Biochemist: This site on a Bacillota spermidine acetyltransferase poses a chemical problem: loops crowded with aspartates and glutamates lie beside strands bearing nonpolar side chains. How does a small protein accommodate both? The binder is an 85-residue minibinder.

Target: MITLRTISYNDFFECIQLEPFEHQKQFVASNLYSLAEAYIASANGDFVPMPYGIYAGEDMVGFIMLAYDPADPDDGDDESVYKICRLMLDKRYQGRGYARKAVEQALALIRSFPYGEAGLVVLSYKPTNDRARRLFSSLGFQETGEMNDDEVWAVLEL

Starting binder: MTFLERLRELLAELLEEQGVPRGRPVLVKVTVPSGSFMPSVAVNEDGTVRVAGNPALDRVSDADAADITLEPRRVRLSDDRRARR

Co-folded model of the target and the binder:
């Protein structure tokens, strides 16, 4: 069973030691960097970071970070949106369907609207990351054709 | 008229009505009898409409050109990670 758990002092050290395969490091920031970004986002009020450890039973097998980006209150046409910002599995735990199950759990959480309502979930990945493209396409994400630097945006309607 | 020609015509009207500045990409939900899509679209500085590459849209039949519904989805797709340098 795959569950998402908030990261505490008790599992922080384990989380930052998780590593994908070497060739995958080009696709995702380190977990330490991601947790630092979450702190900065909260401190600045930029967006609501939602970092989680991915657990298979009692084993931490990966890390996923979501975000809620609320609509600009000064723009009546702006929409709030959820994002999937980071997803990684440790190299020891890949090839077991855990990434798909983690995203399914994340989408279930997002659909509970914990920080507010939104109509879309967005994410981006490098166009060369075939594993990510296949995973998110299979979950109903569609590429918009728009680039975020060297990554392609994809969206899912909630 | 082809599906893409009709789509661009309707998008130009929509983005002008919505007051979207030229060069500003906007997501638009495109619904036709055969399905729905969420391309990124913009009006170029020369007034032409850009629909970002989407292979699924290239496969839409010209028959669907008679029944296109558009809904703008105005979300900010900012890259918060750009500032980490």
């Amino acid at each position: 069973m795959i569950t998402l758990r908030t990261i505490s002092y008790n599992d922080f050290f384990e989380c930052i030691q998780l590593e994908p395969f070497e060739h995958q490091k080009q696709f995702v920031a380190s977990n330490l960097y991601s947790l630092a970004e979450a702190y900065i986002a909260s401190a600045n009020g930029d967006f609501v970071p939602m970092p989680y450890g991915i657990y298979a039973g009692e084993d931490m097998v990966g890390f996923i970070m979501l975000a809620y980006d609320p609509a600009d209150p000064d723009d009546g046409d702006d929409e709030s949106v959820y994002k999937i910002c980071r997803l990684m599995l440790d190299k020891r735990y890949q090839g077991r369907g855990y990434a798909r199950k983690a995203v399914e759990q994340a989408l279930a959480l997002i659909r509970s609207f914990p920080y507010g309502e939104a109509g879309l979930v967005v994410l981006s990945y490098k166009p060369t990351n075939d594993r990510a493209r296949r995973l998110f396409s299979s979950l109903g994400f569609q590429e918009t054709g728009e680039m975020n630097d060297d990554e392609v945006w994809a969206v899912l309607e909630l | 008229m082809t599906f893409l020609e009709r789509l661009r015509e309707l998008l130009a009207e929509l983005l002008e009505e919505q007051g979207v500045p030229r060069g500003r990409p906007v997501l638009v939900k495109v619904t036709v009898p055969s399905g729905s899509f969420m391309p990124s679209v913009a009006v170029n500085e020369d007034g032409t409409v850009r629909v970002a590459g989407n292979p699924a849209l290239d496969r839409v039949s010209d028959a669907d050109a008679a029944d296109i519904t558009l809904e703008p989805r105005r979300v900010r797709l900012s890259d918060d990670r750009r500032a980490r340098r």

Structural biologist: All structures here are computed, and every effect on binding is a model's judgment of the interface, not a measurement. Initially, the binder's first two strands meet the target around Thr144, Val155 and Glu157, while binder residues 73 to 76 face the acidic stretch around Asp78. Each step mutates the best design so far and is compared with it.

Biochemist: Do S36D and R74H make the association less stable?

Structural biologist: No, predicted stability is about the same, so neither is kept. Binder strand residue 36 gains a backbone hydrogen bond to target Gln142. In the binder's loop, His74 loses arginine's salt bridge to target Asp77 but retains the backbone pairing with Glu79. That bridge looks dispensable.

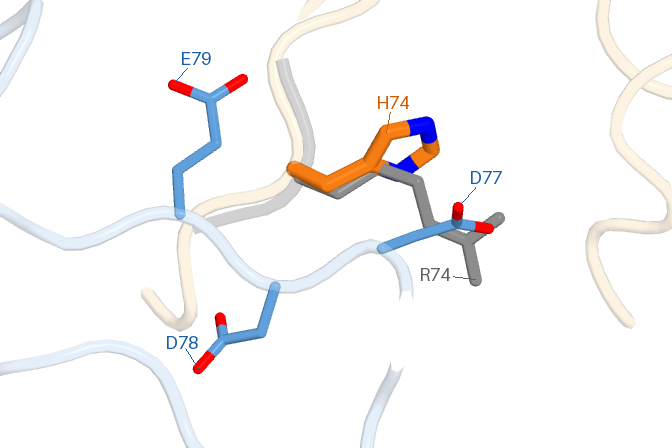
R74H beside target Asp77, Asp78 and Glu79, with the old side chain gray, the new one orange and target residues blue. Here and below, any dashes link polar atoms that lie close in one sampled model; the text follows the consensus of the predictions, so the two can differ.

Biochemist: What's the likely effect of K29N with R74E?

Structural biologist: Likely a large loss in binding, and both are dropped. On the binder's first strand, Asn29 offers target Glu157 a hydrogen bond where lysine made a salt bridge. Binder Glu74 puts negative charge near target Asp78. Repulsion and weakened attraction could both contribute.

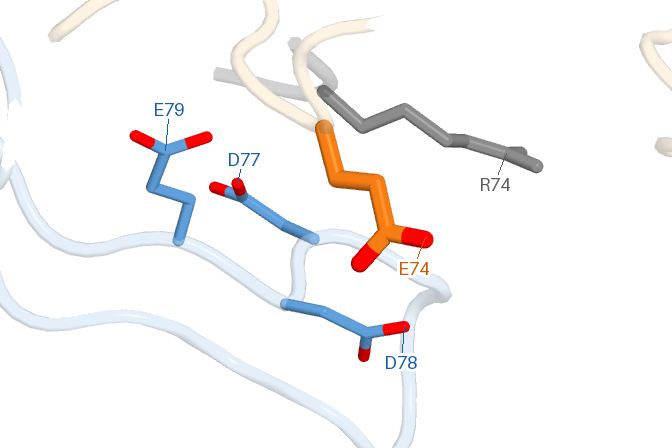
R74E with target Asp77, Asp78 and Glu79.

Biochemist: Sort P72S with D79M: stronger binder, weaker binder or no change?

Structural biologist: No real change is predicted, so the starting design stands. Binder position 72 makes no lasting contact either way. Loop residue 79, which only grazed target Asn148, now rests against Lys83 and Trp153. However, the binder shifts and loses salt bridges to target Asp77 and Asp78, perhaps cancelling any benefit.

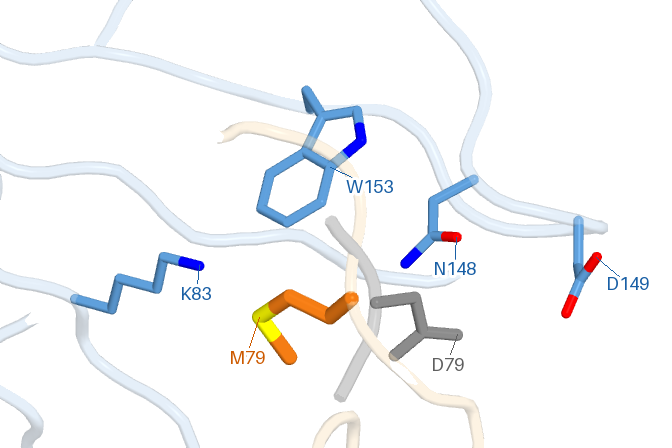
D79M with target Lys83, Asn148, Asp149 and Trp153.

Biochemist: Do S36Y and R73M destabilize the complex?

Structural biologist: Yes, the modelled association becomes less stable, and neither stays. Binder Tyr36 merely brushes the target. On the fourth strand, Met73 preserves arginine's contact with target Leu120 but cannot form its salt bridges to Glu79 and Glu157, and the binder moves. Lost charge pairing is a plausible cause.

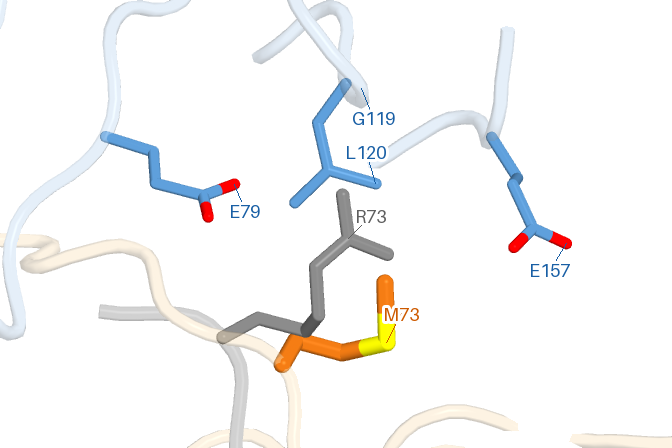
R73M with target Glu79, Gly119, Leu120 and Glu157.

Biochemist: What should we expect from R73M with R76A?

Structural biologist: Likely weaker binding, so these are discarded. The same bridges vanish at binder position 73, while Ala76 gives up the loop arginine's bridges to target Asp69 and Asp78 and its hydrogen bond to Pro70's backbone. Two losses sharing R73M suggest that Arg73 matters, though neither isolates it.

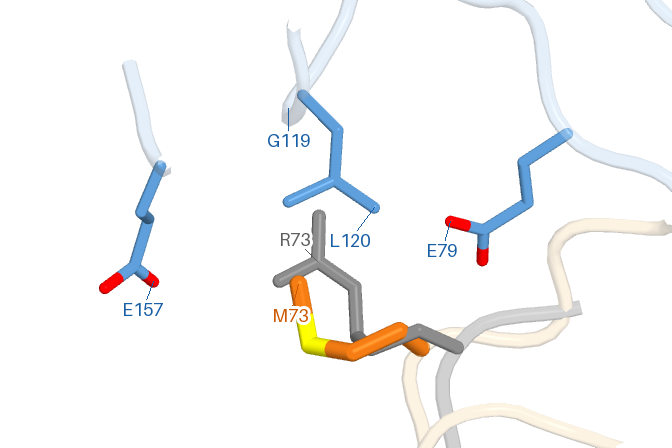
R73M with target Glu79, Gly119, Leu120 and Glu157.

Biochemist: Where do A52S and D79G fall: stronger, weaker or unchanged?

Structural biologist: Unchanged in the prediction, and not retained. Binder loop residue Ser52 sits against target Gly145 just as alanine did, and Gly79 gives up only a glancing contact. Nearby, binder Arg74 exchanges its bridge to target Asp77 for backbone hydrogen bonds.

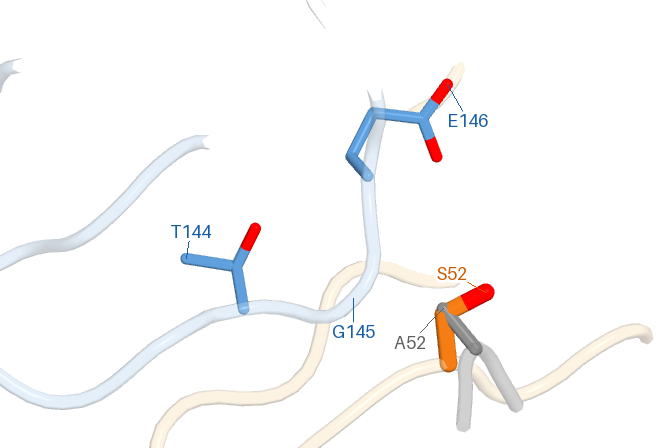
A52S with target Thr144, Gly145 and Glu146.

Biochemist: Is the association less stable with K29R and V75H?

Structural biologist: Yes, far less stable by prediction, so both go. Binder Lys29 paired with target Glu157, and loop residue Val75 nestled against Glu79 and Leu120. The mutant has no reliable placement, so its contacts can't be read. Since arginine preserves the charge, I suspect the larger, more polar histidine fits poorly.

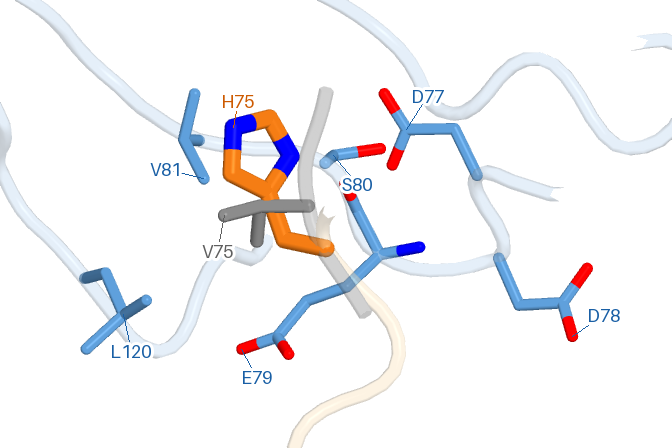
V75H with target Asp77 through Val81 and Leu120.

Biochemist: What are L27N and D79S likely to do?

Structural biologist: Likely weaken binding greatly, and they are set aside. Again the model cannot place the binder with confidence. Binder position 79 has tolerated methionine and glycine, which points toward Leu27. That strand residue lay against target Thr144, where a polar amide may be a poor substitute.

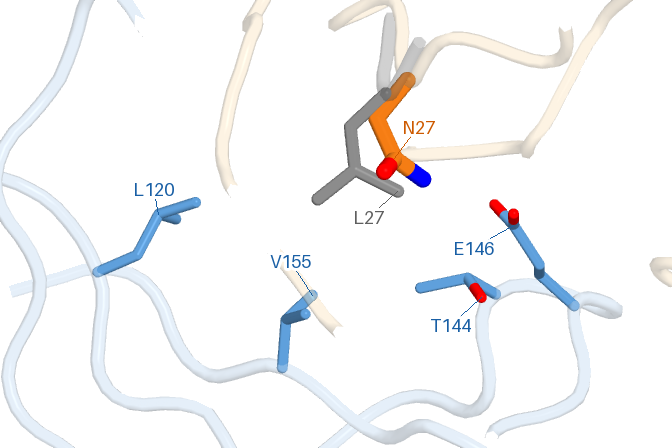
L27N with target Leu120, Thr144, Glu146 and Val155.

Biochemist: Stronger, weaker or unchanged with R50H and R84S?

Structural biologist: Predicted binding is unchanged, so we still hold the starting design. On the binder's third strand, His50 loses the salt bridge to target Glu146. Near the binder's end, residue 84 swaps a faint contact with target Glu37 for a hydrogen bond to Glu151. These may offset each other, or both matter little.

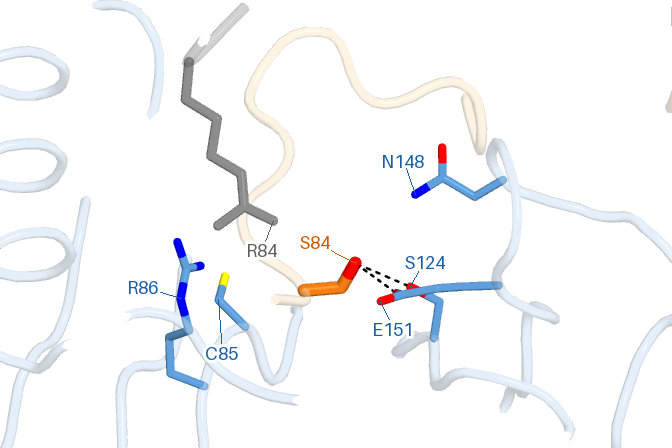
R84S with target Cys85, Arg86, Ser124, Asn148 and Glu151, the old binder laid onto the new pose.

Biochemist: Do M38W and G53D loosen the association?

Structural biologist: No, the computed association becomes more stable, making this the best design so far. On the binder's second strand, Met38 lay against target Val155, whereas tryptophan also covers Leu120, Gln142 and Glu157. Binder Asp53 scarcely reaches the target. The broad ring plausibly buries more surface, although new salt bridges from binder Asp79 to target Lys83 and binder Arg81 to target Asp69 could help.

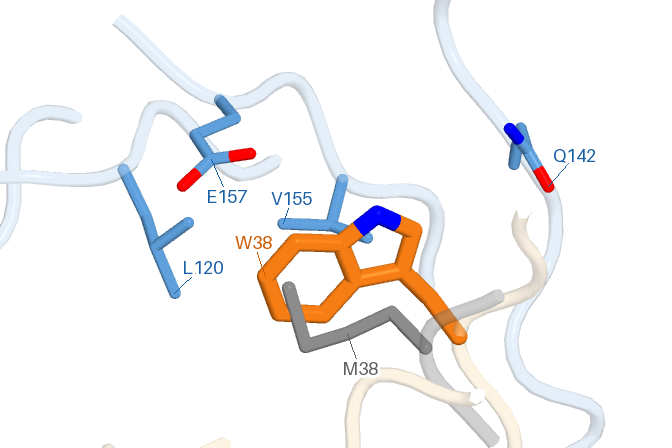
M38W with target Leu120, Gln142, Val155 and Glu157.

Biochemist: What's the likely result of N54H with A83L?

Structural biologist: Likely a loss in binding, so neither carries forward. Binder loop residue His54 keeps the hydrogen bond to target Glu143's backbone and adds contact with Thr144. Binder Leu83 newly reaches target Phe47 and Cys85. Meanwhile, binder Trp38 loses target Gln142 and binder Leu77 loses target Glu146. The additions may disturb the existing fit.

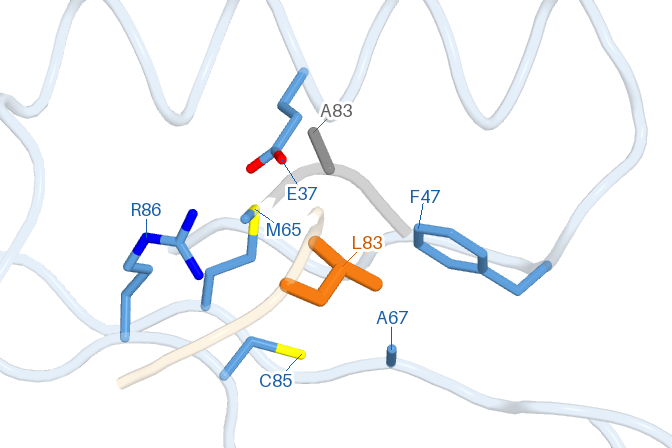
A83L with target Glu37, Phe47, Met65, Ala67, Cys85 and Arg86, the old binder laid onto the new pose.

Biochemist: How would you sort D53T with R81H?

Structural biologist: Under no predicted change, and they aren't kept. Binder Thr53 makes no stable contact, and His81 loses the bridge to target Asp69. Binder Asp79's bridge to target Lys83 goes too. Those bridges therefore seem minor, strengthening the case for Trp38 behind the earlier gain.

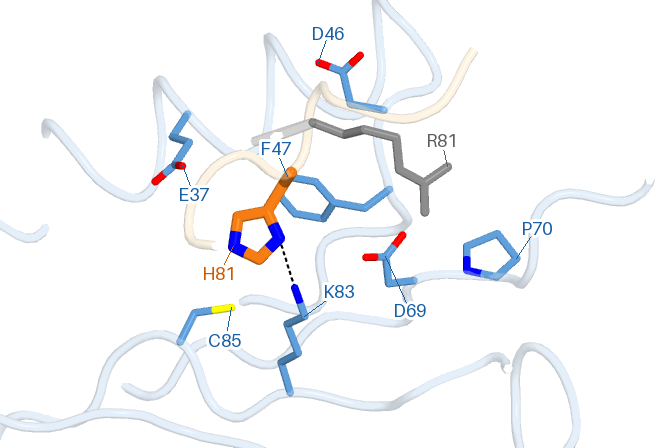
R81H with nearby target residues including Asp46, Asp69, Pro70 and Lys83.

Biochemist: Does the complex lose stability with K29Y and L77F?

Structural biologist: Yes, it is predicted to be less stable, so both are dropped. Binder Tyr29 abandons the salt bridge to target Glu157. In the binder's loop, Phe77 keeps leucine's contacts with target Glu146 and Trp153 but loses Val122, while binder Val75 slips off target Leu120. Either mutation could be responsible.

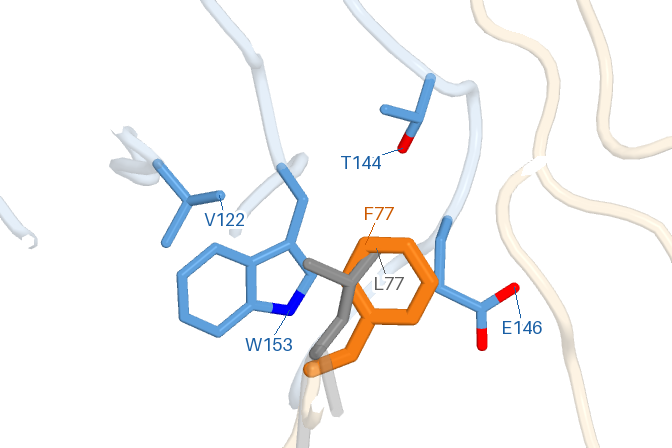
L77F with target Val122, Thr144, Glu146 and Trp153.

Biochemist: And the likely effect of R76K with L77R?

Structural biologist: Likely no real change in binding, so the best design so far stays. Binder Lys76 loses its bridge to target Asp78 but makes a backbone hydrogen bond to Asp77. Binder Arg77 trades contact with target Val122 and Trp153 for a bridge to Glu146. This tolerance hints that losing Lys29 drove the previous step's decline.

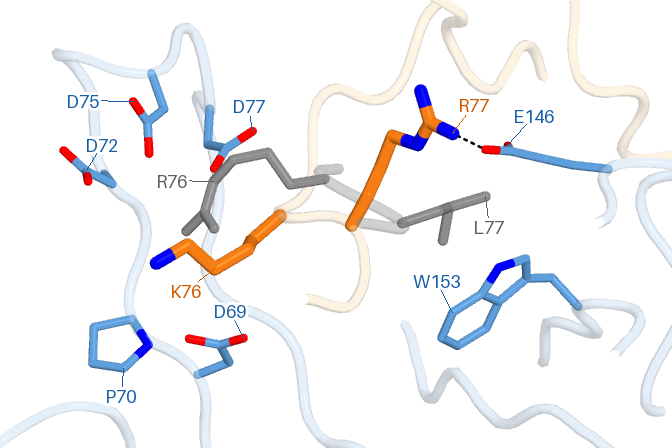
R76K and L77R with target residues including Asp69, Asp77, Glu146 and Trp153.

Biochemist: Which bin takes S40I with A52S: stronger, weaker or no change?

Structural biologist: A stronger binder by prediction, and both are carried forward. Binder strand residue Ser40 hydrogen-bonded to target Glu146 and Thr144's backbone; isoleucine instead fits against Thr144, Met147 and Trp153 as the binder resettles. Binder Ser52 now hydrogen-bonds to target Thr144's backbone. A52S brought no gain in its earlier pairing, so nonpolar packing at position 40 seems the likelier driver.

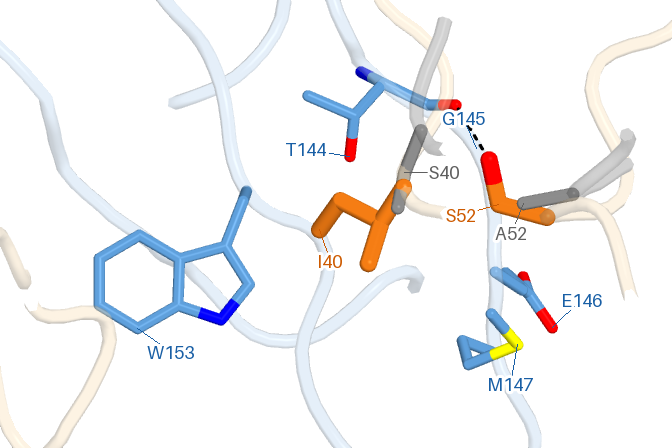
S40I and A52S with target Thr144 through Met147 and Trp153.

Biochemist: Do V32T and P39I make the association less stable?

Structural biologist: No, it becomes more stable in the model, and this is now the best design so far. Their contacts don't explain it: binder position 32 stays off the target, and 39 only skims target Thr144, as before. Replacing proline might regularize the strand between Trp38 and Ile40. Elsewhere, binder Arg24 gains a bridge to target Asp75, while binder Arg73 loses its bridge to target Glu157.

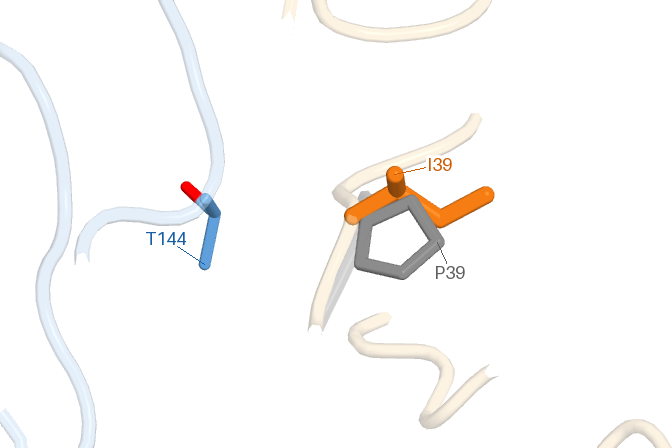
P39I with target Thr144.

Biochemist: What would I40S with A42M probably do?

Structural biologist: Probably reduce binding, so neither is kept. Binder Ser40 recovers its hydrogen bond to target Glu146 but surrenders isoleucine's packing against Thr144, Met147 and Trp153. Binder Met42 finds no lasting partner. This supports a nonpolar residue at 40, though the methionine could share the blame.

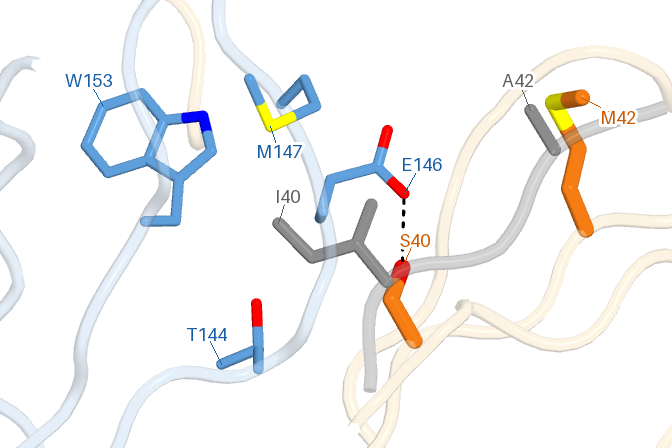
I40S and A42M with target Thr144, Glu146, Met147 and Trp153.

Biochemist: How do R50N and S52R sort: stronger, weaker or unchanged?

Structural biologist: A much weaker binder is predicted, and both are discarded. Binder Asn50 loses arginine's contact with target Met147. Binder Arg52 loses serine's hydrogen bond to target Thr144 and its close fit against Gly145. Neighboring binder residues 53 and 54 lose hydrogen bonds to the target's backbone at Glu146 and Glu143. Arginine is probably too bulky where alanine and serine fit.

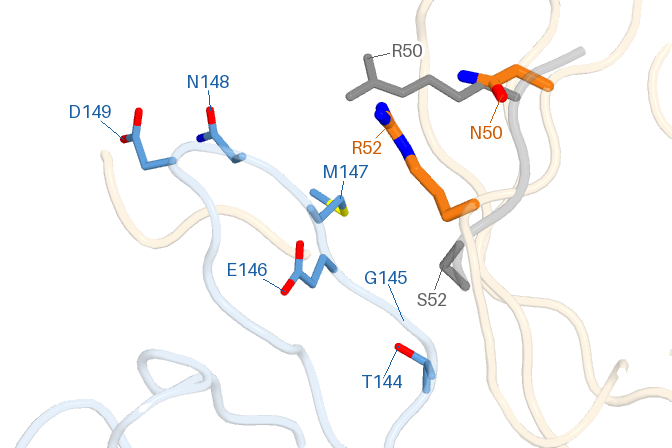
S52R and R50N with target Thr144 through Asp149.

Biochemist: Which design comes out best overall?

Structural biologist: The one carrying V32T, M38W, P39I, S40I, A52S and G53D. It has a confidently modelled interface and is predicted to bind far better than the start.

Final binder: MTFLERLRELLAELLEEQGVPRGRPVLVKVTTPSGSFWIIVAVNEDGTVRVSDNPALDRVSDADAADITLEPRRVRLSDDRRARR

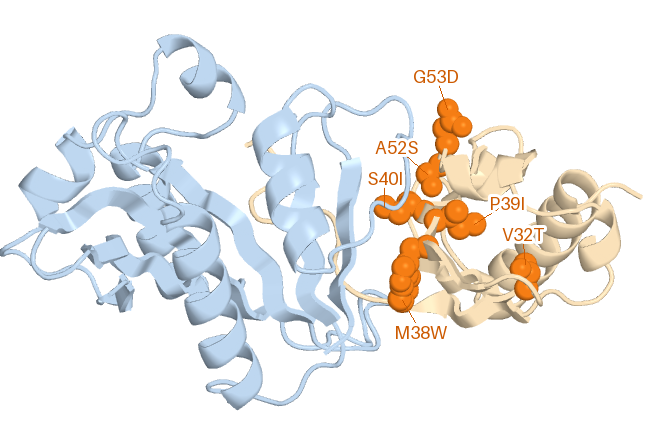
The whole final complex, with the target pale blue, the binder pale orange and side chains that differ from the start as orange spheres.

Biochemist: So what does this target want from a binder?

Structural biologist: The predictions favor nonpolar packing bordered by positive charge, with the caution that every mutation came paired. On the binder's strands, they favor tryptophan at 38 over target Leu120 and Val155, isoleucine at 40 against Met147 and Trp153, and leucine at 27 beside Val155. Isoleucine at 39 and threonine at 32 accompany a gain without clear contacts of their own.

They also favor a small binder residue at 52, letting that loop hydrogen-bond to the target's backbone from Glu143 to Glu146, and a compact valine at 75. Among the binder's charges, Lys29 facing target Glu157 and Arg73 facing target Glu79 look most worth keeping, while the bridges from 74 and 81 appear expendable.

They argue against negative charge at binder position 74, polar replacements at 27, 40 or 75, bulk at 52, and extra peripheral contacts that come at the expense of the central fit.